This target is the DNA 3'-5' helicase from Ajellomyces capsulatus, possibly only one domain of it.

Target: MPELIGKYSHPDHVKQQYGVIEACLKRLLRDGKPESTLCPHPEQVRTVRRLIYGYGDTLFIARTGFGKSLILHSYSILTGRITIQLVPLTGLGEQQQRDIAEFPGARPCMITADSKRAEHSWLQSIQRGLYTHVLLSPEQALSKVFKGALMKPDFQARIGLVAIDECHLIHQWKNFRTQFAMLGQLRLLLREDIVWFGCTATASSAFI
Starting binder, the first reference: MSFEEAFERMKEMVEDPDEIDPEDVEKFEEELNEMDGEFAEEVKNLFKMALRFLKRSQEARKEAEKE

Backbone model:
């Protein structure tokens, strides 16, 4: 596929796109730190650009010590679109929510098993754009309540990214075969232009 | 305004938001909304990113001035 066929990108604009994205990431890295001289790594800028201008791409990054958090957390802050972050285990989801919440401008929401009883308001809050990241299990993403939300065009239009942090752990999911099949079902329910992103800090693990 | 000029202006706004007059941001947004062409929406989407940083800086300046 020619590099020039991205729906949201023209080849004459690539340098300018990098320039704006790098400036935004630089501001995020330095937020609240006026003396900081931190710059994003070129690979971070390139990956964020691919998330923004991808058309249904599936991206995987496996680098030990690489600053993947900037990539994963910044997308929604930059674009104003929702990241659906898939988490199979409650403990992992809670840690990921805490990590996201520490990032400037991030507003994560973790959906729990009890959400179907009480939280008509959380769905409205998500649809109003109050959250940058929505963390839920594959089972919850395929629930009747969440599928109903996806049928609303305004909600689905706000989704830009599906992410799996620590994606090398997928084989350790309690119900791996069933949960992996649910990822495929979820992809069929979402717009085809939504990007999927897997990342891991462990370079020696099998990649997905 | 050309696409190259629009991108360069956005970069400057993000890099030094304290030197940008809010009125100039509104005028720039109006100029962007008048742009035509198959990639005009791409430019507008990038401006939305830049605008978020401008607004945060301007709100921070207002809070500092109350002190």
């Amino acid at each position: 596929m020619p590099e020039l066929i991205g729906k949201y990108s023209h080849p004459d604009h690539v340098k300018q796109q990098y320039g704006v994205i790098e400036a935004c990431l630089k501001r995020l890295l330095r937020d609240g730190k006026p003396e900081s001289t931190l710059c994003p790594h070129p690979e971070q800028v390139r990956t964020v650009r691919r998330l923004i201008y991808g058309y249904g791409d599936t991206l995987f990054i496996a680098r030990t010590g690489f600053g993947k958090s900037l990539i994963l957390h910044s997308y929604s802050i930059l674009t104003g679109r929702i990241t659906i972050q898939l988490v199979p285990l409650t403990g992992l989801g809670e840690q990921q929510q805490r990590d996201i919440a520490e990032f400037p401008g991030a507003r994560p929401c973790m959906i729990t098993a009890d959400s179907k009883r009480a939280e008509h308001s959380w769905l409205q809050s998500i649809q109003r754009g109050l959250y940058t990241h929505v963390l839920l299990s594959p089972e919850q993403a395929l629930s009747k309540v969440f599928k109903g939300a996806l049928m609303k065009p305004d909600f689905q239009a706000r989704i830009g990214l599906v992410a799996i942090d620590e994606c090398h752990l997928i084989h350790q999911w309690k119900n791996f075969r069933t949960q992996f099949a649910m990822l495929g079902q979820l992809r069929l329910l979402l717009r085809e232009d939504i990007v999927w992103f897997g990342c891991t800090a462990t370079a020696s693990s099998a990649f997905i | 305004m050309s696409f190259e000029e629009a991108f360069e202006r956005m970069k400057e706004m993000v890099e030094d938001p304290d030197e940008i007059d809010p009125e100039d941001v509104e005028k720039f947004e109006e100029e962007l909304n008048e742009m035509d062409g198959e990639f005009a929406e791409e430019v507008k989407n990038l401006f939305k990113m830049a605008l978020r940083f401008l607004k945060r800086s301007q709100e921070a300046r207002k809070e500092a001035e109350k002190e």

Every structure and every outcome below is computed, not measured, so each statement about binding is a prediction.

## Candidate 1: F7H, K11A

Problem. Two swaps fall on the binder's helix 1: F7H and K11A. Do they make the binder stick better to the target?

Solution. No, they are predicted to make binding far worse, and the starting design remains the reference. In that design, the binder's F7 lies against H13 and Q16 of the target, while K11 only lightly brushes G19, V20 and A23. With both swaps in place, the model no longer settles on a way to dock. Histidine is smaller and more polar than phenylalanine, which may weaken the contact at position 7, but the two swaps are not separated here.

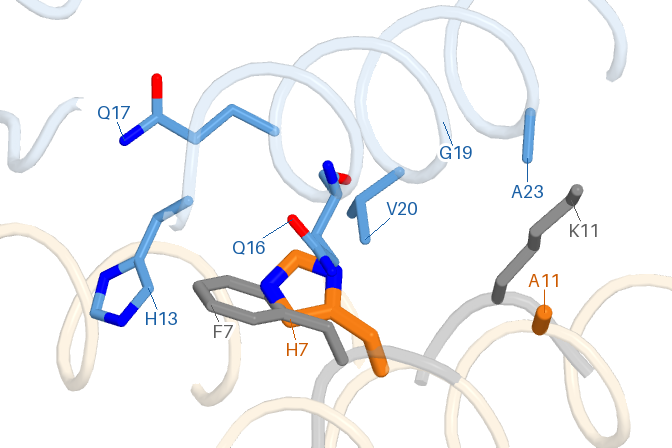
Close-up of F7H and K11A laid onto the earlier design's pose, with old side chains gray, new ones orange and target residues, including H13, Q16 and V20, blue. In every panel, a dashed line is a polar contact in that particular model; only those that persist from model to model count as bonds in the text.

## Candidate 2: F39K, E42D, A60L

Problem. Three swaps on helix 3 arrive together: F39K, E42D and A60L. Keep, cut, or indifferent?

Solution. Keep; binding is predicted to improve by a large margin. K39, D42 and L60 all carry forward into the new reference. F39 rests against the target's H10 and H13; K39 keeps both and adds a salt bridge with D12. D42 retains E42's hydrogen bonds to H13 and Q17 and gains one to the backbone of H10. L60 makes only a faint contact with D31, where A60 has none. Nearby, the binder's E38 and E41 now reach Y8, while M49 loses I52. Placing a positive charge beside D12 plausibly helps, though the gain belongs to the trio as tested.

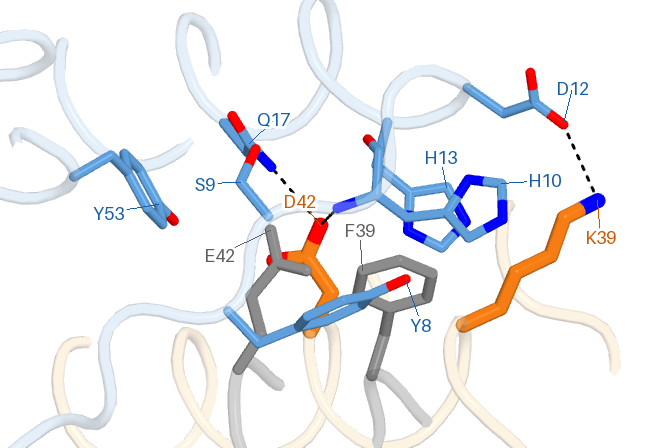
Close-up of E42D and F39K, with target residues including Y8, H10, D12, H13 and Q17.

## Candidate 3: F7L, D42Y

Problem. F7L on helix 1 is paired with D42Y on helix 3. Does the pair impair binding to the target?

Solution. Yes, the predicted binding is severely impaired, so the reference stands. Its F7 touches H13 and Q16. Its D42 sits among Y8, S9 and H13, with hydrogen bonds to H13, Q17 and the backbone of H10. The variant yields no dependable docked arrangement. Tyrosine is much bulkier than aspartate and lacks its negative charge, so it may be a poor substitute in this polar cluster. F7L could share the blame.

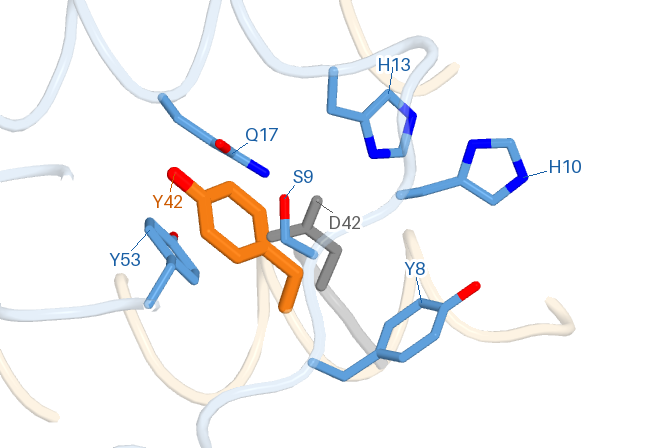
Close-up of D42Y laid onto the earlier design's pose, with target residues including Y8, H10, H13 and Q17.

## Candidate 4: R52N

Problem. A single swap on helix 3: R52N. If this variant were built, would it beat the reference?

Solution. Probably not; the two are predicted to be about even, and the reference keeps R52. The arginine hydrogen-bonds to the backbone of the target's I77. The asparagine bonds to the backbone of L78 instead and also rests against P2. Around it, M49 picks up I52, and R56 picks up I77 and G105. Both side chains are polar, so one hydrogen bond may simply be standing in for another.

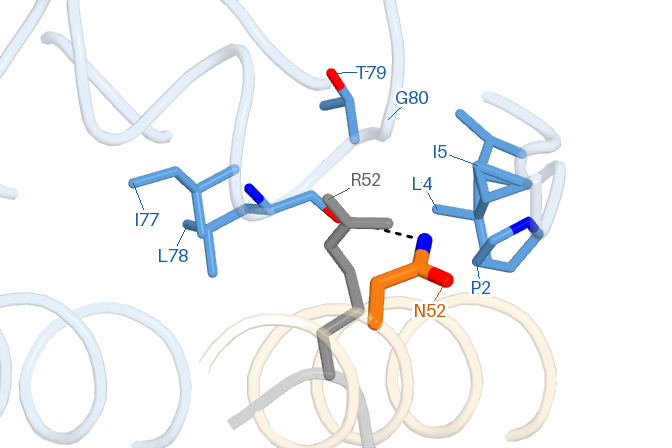
Close-up of R52N, with target residues including P2, I77, L78 and T79.

## Candidate 5: K11T, E15W, E41F

Problem. K11T and E15W change helix 1, and E41F changes helix 3. Is complex formation favoured or disfavoured?

Solution. Strongly disfavoured, according to the prediction; nothing is carried forward. In the reference, K11 lies along G19 and V20, E15 touches A23, and E41 touches Y8. After the swaps, the modelled complex is too uncertain to read contacts from. Three charged side chains disappear at once and two bulky aromatic ones arrive, which may be hard for the existing fit to absorb. Which swap matters most cannot be told.

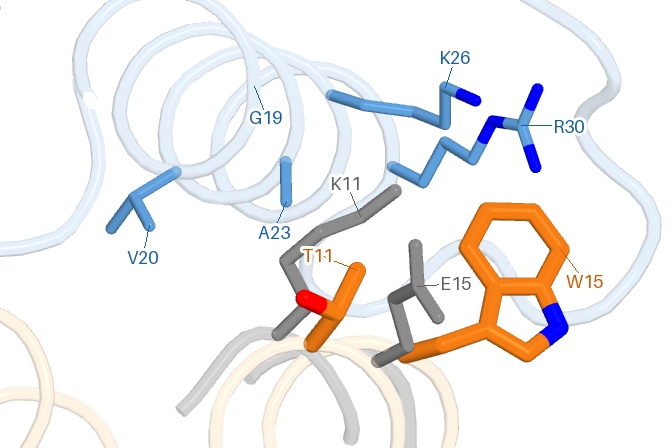
Close-up of E15W and K11T laid onto the earlier design's pose, with target residues including G19, V20 and A23.

## Candidate 6: K11R, K48L, R52Y

Problem. K11R on helix 1 joins K48L and R52Y on helix 3. Does this set make the binder stick better?

Solution. No, it is predicted to bind far worse, and the reference is unchanged. There, K48 forms a salt bridge with the target's E3, hydrogen-bonds to the backbone of L4 and rests against I5. R52 hydrogen-bonds to the backbone of I77, and K11 lies against G19 and V20. The variant gives no trustworthy pose. Leucine has no charge to offer E3, a likely cost, while K11R at least preserves its charge. The share due to each swap stays open.

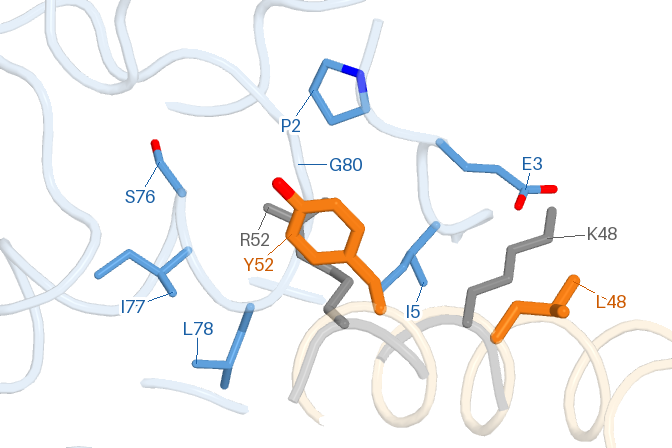
Close-up of R52Y and K48L laid onto the earlier design's pose, with target residues including E3, I5, I77 and L78.

## Candidate 7: V14T

Problem. One swap, on helix 1: V14T. Keep, cut, or indifferent?

Solution. Cut; the predicted loss of binding is large. V14 nestles against A23 and C24 of the target, and with threonine there the docking can no longer be modelled reliably. Because this swap stands alone, the effect belongs to it. Threonine is close to valine in size but carries a polar hydroxyl, so polarity is the likelier problem. The reference keeps V14.

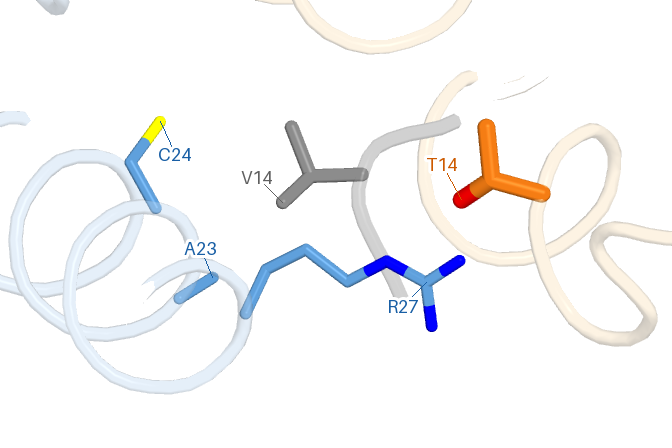
Close-up of V14T laid onto the earlier design's pose, with target residues A23, C24 and R27.

## Candidate 8: F7M, R52Y

Problem. F7M on helix 1 comes with R52Y on helix 3. Is binding impaired?

Solution. Yes, binding is predicted to be worse, and the reference holds. M7 still touches Q16 and gains V20, but gives up H13. Y52 rests against P2, T79 and G80, yet loses the arginine's hydrogen bond to the backbone of I77. Elsewhere, the backbones of V14 and D16 gain hydrogen bonds to R27, and F53 reaches I77. Against that, P17 leaves R27, K48 leaves E3, and N45 loses its hydrogen bond to the backbone of G6. The lost polar contacts may outweigh the new ones, with neither swap singled out.

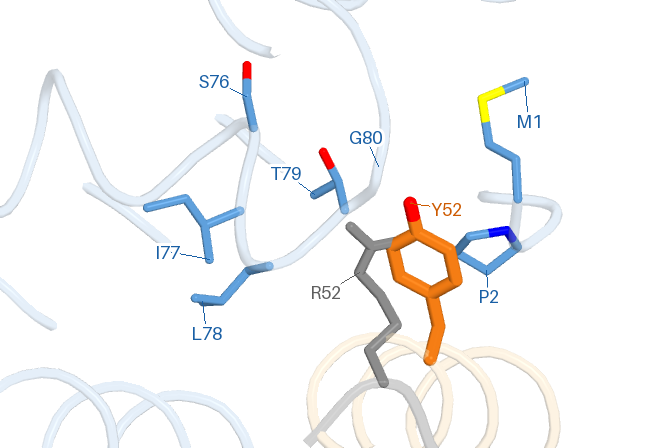
Close-up of R52Y, with target residues including P2, I77, T79 and G80.

## Candidate 9: R56E

Problem. R56E reverses a charge on helix 3. Would this variant beat the reference if built?

Solution. Probably not; the prediction puts them about level, and R56 stays. The arginine forms a salt bridge with the target's D31. The glutamate forms one with R107 instead. Each charge finds an opposite partner, which may be why so drastic a change costs so little.

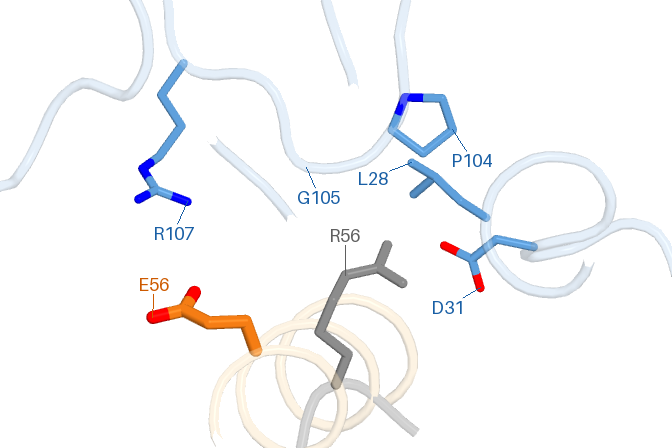
Close-up of R56E, with target residues including D31, P104 and R107.

## Candidate 10: N45T, L46S, F53Y

Problem. Three helix 3 swaps: N45T, L46S and F53Y. Is complex formation favoured or disfavoured?

Solution. Disfavoured, by the prediction, and the reference stays put. N45 touches I5 and G6 and hydrogen-bonds to the backbone of G6; T45 touches only the target's Y53. L46 rests against Q17, S46 against V20. The binder's F53 meets C24, R27, L28 and L78, but Y53 in its place keeps only R27 and L28. E41 and D42 also lose Y8, and K48 loses E3. Two of the swaps add polarity to nonpolar side chains, a plausible handicap, but the three cannot be told apart.

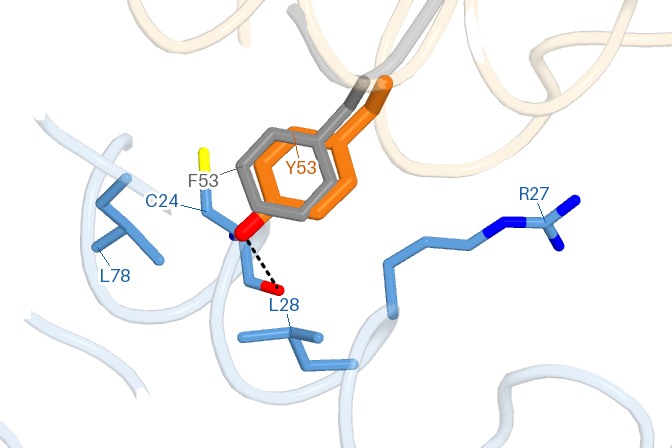
Close-up of F53Y, with target residues C24, R27, L28 and L78.

## Candidate 11: F53L

Problem. Position 53 on helix 3 changes again, this time alone: F53L. Does it make the binder stick better?

Solution. Yes, it is predicted to improve binding, and L53 joins the reference. The leucine touches the same four target residues as the phenylalanine: C24, R27, L28 and L78. Beyond them, the backbone of V14 gains a hydrogen bond to R27, D42 gains one to the target's Y53, and R52 gains one to the backbone of E3. Leucine keeps the site nonpolar, which fits, but the local contacts do not explain why it does better than phenylalanine.

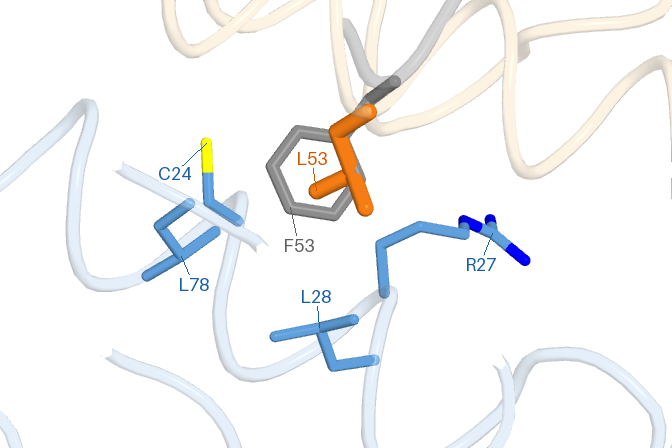
Close-up of F53L, with target residues C24, R27, L28 and L78.

## Candidate 12: V14T

Problem. V14T returns, now against the reference that carries L53. Keep, cut, or indifferent?

Solution. Cut; binding is again predicted to be far worse. V14 still lies against A23 and C24, and its backbone now hydrogen-bonds to R27. Threonine again leaves no pose worth trusting. The same result in two backgrounds strengthens the inference that this nonpolar spot tolerates a hydroxyl poorly. V14 remains.

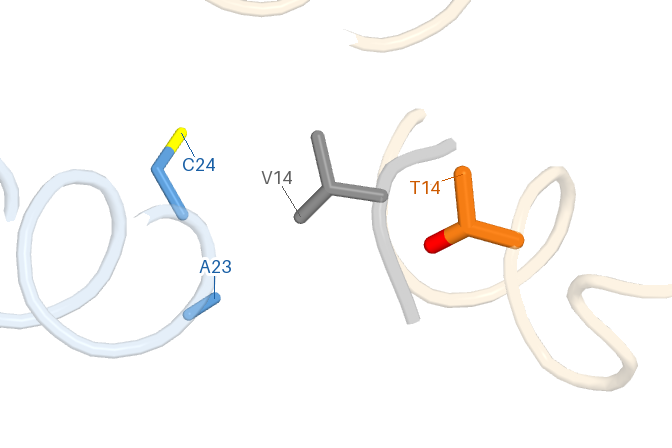
Close-up of V14T laid onto the earlier design's pose, with target residues A23 and C24.

## Candidate 13: V14F, L46V, K48I

Problem. V14F on helix 1 is combined with L46V and K48I on helix 3. Does the combination impair binding?

Solution. Yes, the predicted damage is large, and the reference does not move. It has V14 against A23 and C24, L46 against Q17 and V20, and K48 in a salt bridge with E3. The variant's docking cannot be predicted with confidence. Phenylalanine is nonpolar like valine but much larger, so it may not fit at position 14. The loss of charge at 48 is another candidate cause.

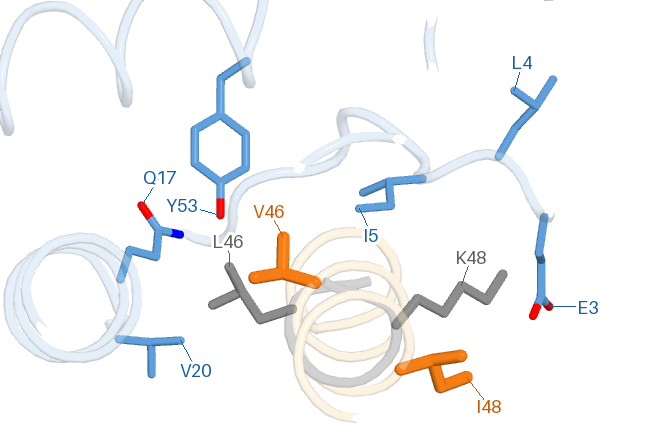
Close-up of L46V and K48I laid onto the earlier design's pose, with target residues including E3, I5, Q17 and V20.

## Candidate 14: M49I

Problem. A lone swap on helix 3: M49I. Would it beat the reference?

Solution. Probably not; they are predicted to come out about even, so M49 stays. The methionine touches I5, I21, C24 and L78. The isoleucine keeps L78 and adds I52. R52 gains T79 and G80 but loses its hydrogen bond to the backbone of E3. Both side chains are nonpolar, which may be most of what this position needs.

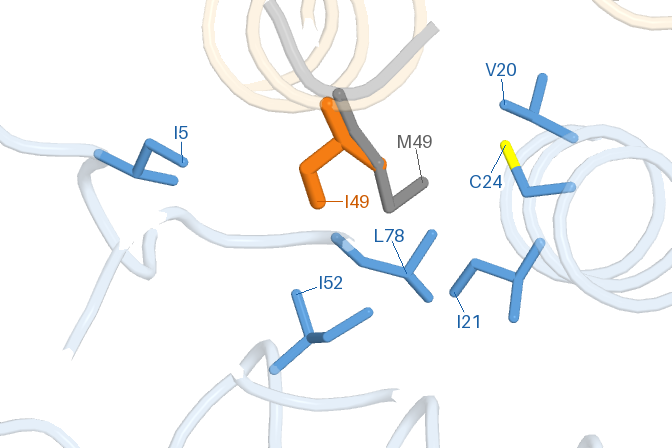
Close-up of M49I, with target residues including I21, C24, I52 and L78.

## Candidate 15: F3N, A50Q

Problem. F3N sits on helix 1 and A50Q on helix 3. Is complex formation favoured or disfavoured?

Solution. Strongly disfavoured, the prediction says; both swaps are dropped. Position 3 has only a slight contact with H13 before and after. A50 grazes C24, while Q50 rests against V20. S57 gains a hydrogen bond to R27, but the backbones of V14 and E15 lose theirs to that same residue, and R56 leaves L28. A longer, polar glutamine may disturb a close nonpolar fit, though F3N is not ruled out as a contributor.

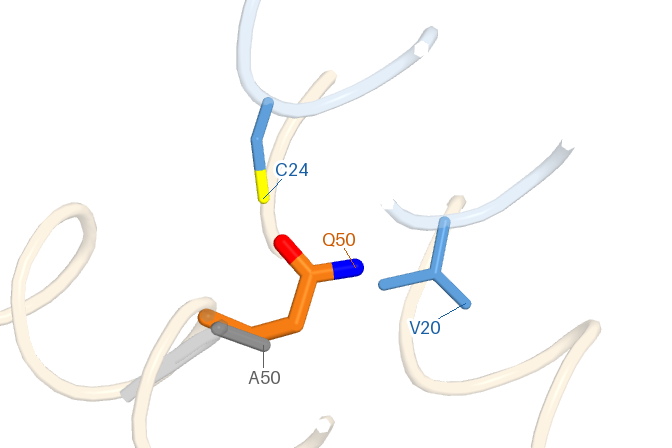
Close-up of A50Q, with target residues V20 and C24.

## Candidate 16: L32V, R52N

Problem. L32V on helix 2 is paired with R52N on helix 3, the latter now tried beside L53. Does the pair make the binder stick better?

Solution. Yes, binding is predicted to improve, and both V32 and N52 enter the reference. Position 32 has no lasting target contact with either residue. R52 hydrogen-bonds to the backbone of E3 and rests against L78. N52 hydrogen-bonds to the backbones of both E3 and L78 and lies against P2 and E3. M10 also gains V20, while D42 loses H10 and K48 loses its salt bridge with E3. The extra hydrogen bond may help, but R52N alone was flat earlier, so the credit stays with the pair in this background.

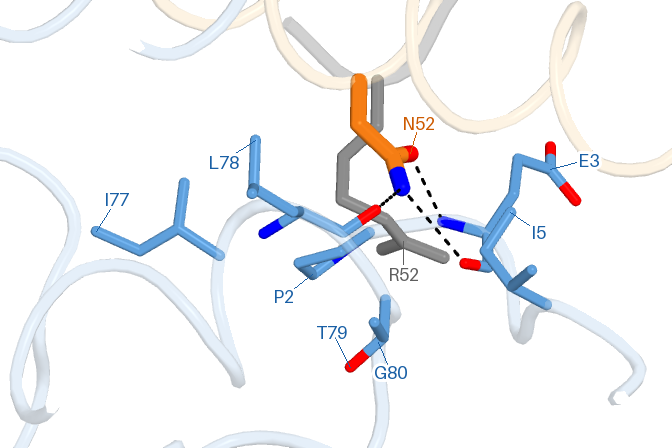
Close-up of R52N, with target residues including P2, E3, I77 and L78.

## Candidate 17: F7E, K55H, S57T

Problem. F7E changes helix 1; K55H and S57T change helix 3. Keep, cut, or indifferent?

Solution. Cut; binding is predicted to worsen. F7 touches H13 and Q16, whereas E7 keeps only Q16. K55 loses its salt bridge with E3, and S57 its hydrogen bond to D31; neither replacement has a lasting target contact. F3 gains H13 and Q16, and M49 gains I52, but K11 leaves V20, K39 leaves D12, and E15's backbone loses its hydrogen bond to R27. The lost polar pairings are a plausible cause, shared among three swaps.

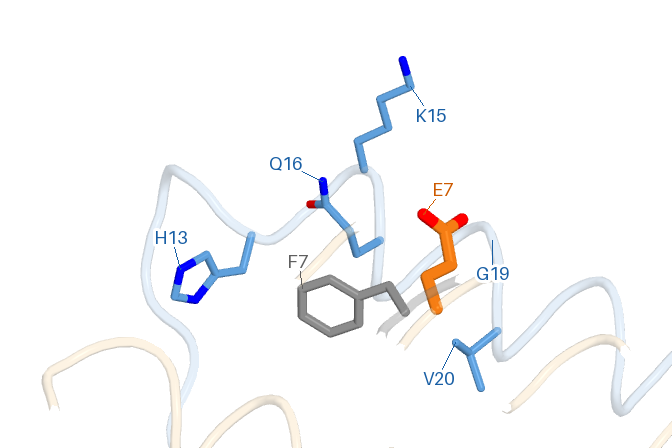
Close-up of F7E, with target residues including H13, Q16 and V20.

## The final design

The overall best is the reference from candidate 16, carrying F39K, E42D, A60L, F53L, L32V and R52N. It is predicted to bind far better than the starting design.

Final binder: MSFEEAFERMKEMVEDPDEIDPEDVEKFEEEVNEMDGEKAEDVKNLFKMALNLLKRSQELRKEAEKE

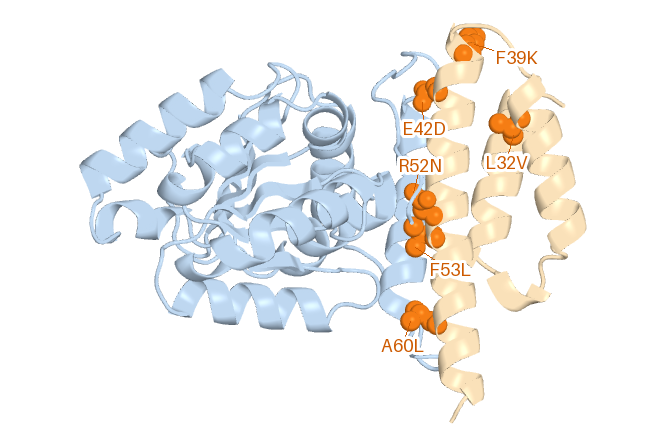
The whole final complex, with the target pale blue, the binder pale orange and the side chains that differ from the start shown as orange spheres.

## What this target wants from a binder

The predictions favor a nonpolar core flanked by well-placed polar and charged side chains. V14, against the target's A23 and C24, is the clearest requirement: threonine alone fails twice, and phenylalanine fails in company. Position 53, facing C24, R27, L28 and L78, favors leucine over phenylalanine; tyrosine and glutamate appear only in losing combinations. Position 49 accepts methionine or isoleucine. F7, beside H13 and Q16, is best left alone, since histidine, leucine, methionine and glutamate all sit in losing sets, though never by themselves.

Around this core, K39 suits D12, and D42 suits the polar group formed by Q17, Y53 and the backbone of H10. N52 bonds to the backbones of E3 and L78, and N45 to that of G6. K55 pairs with E3. Position 56 is forgiving, because either charge finds a partner.

The predictions advise against polar side chains at 14. With less certainty, because other swaps came along, they also advise against tyrosine at 42 or 52, glutamine at 50, and loss of the lysine at 48. Whether the final design binds in reality remains unknown.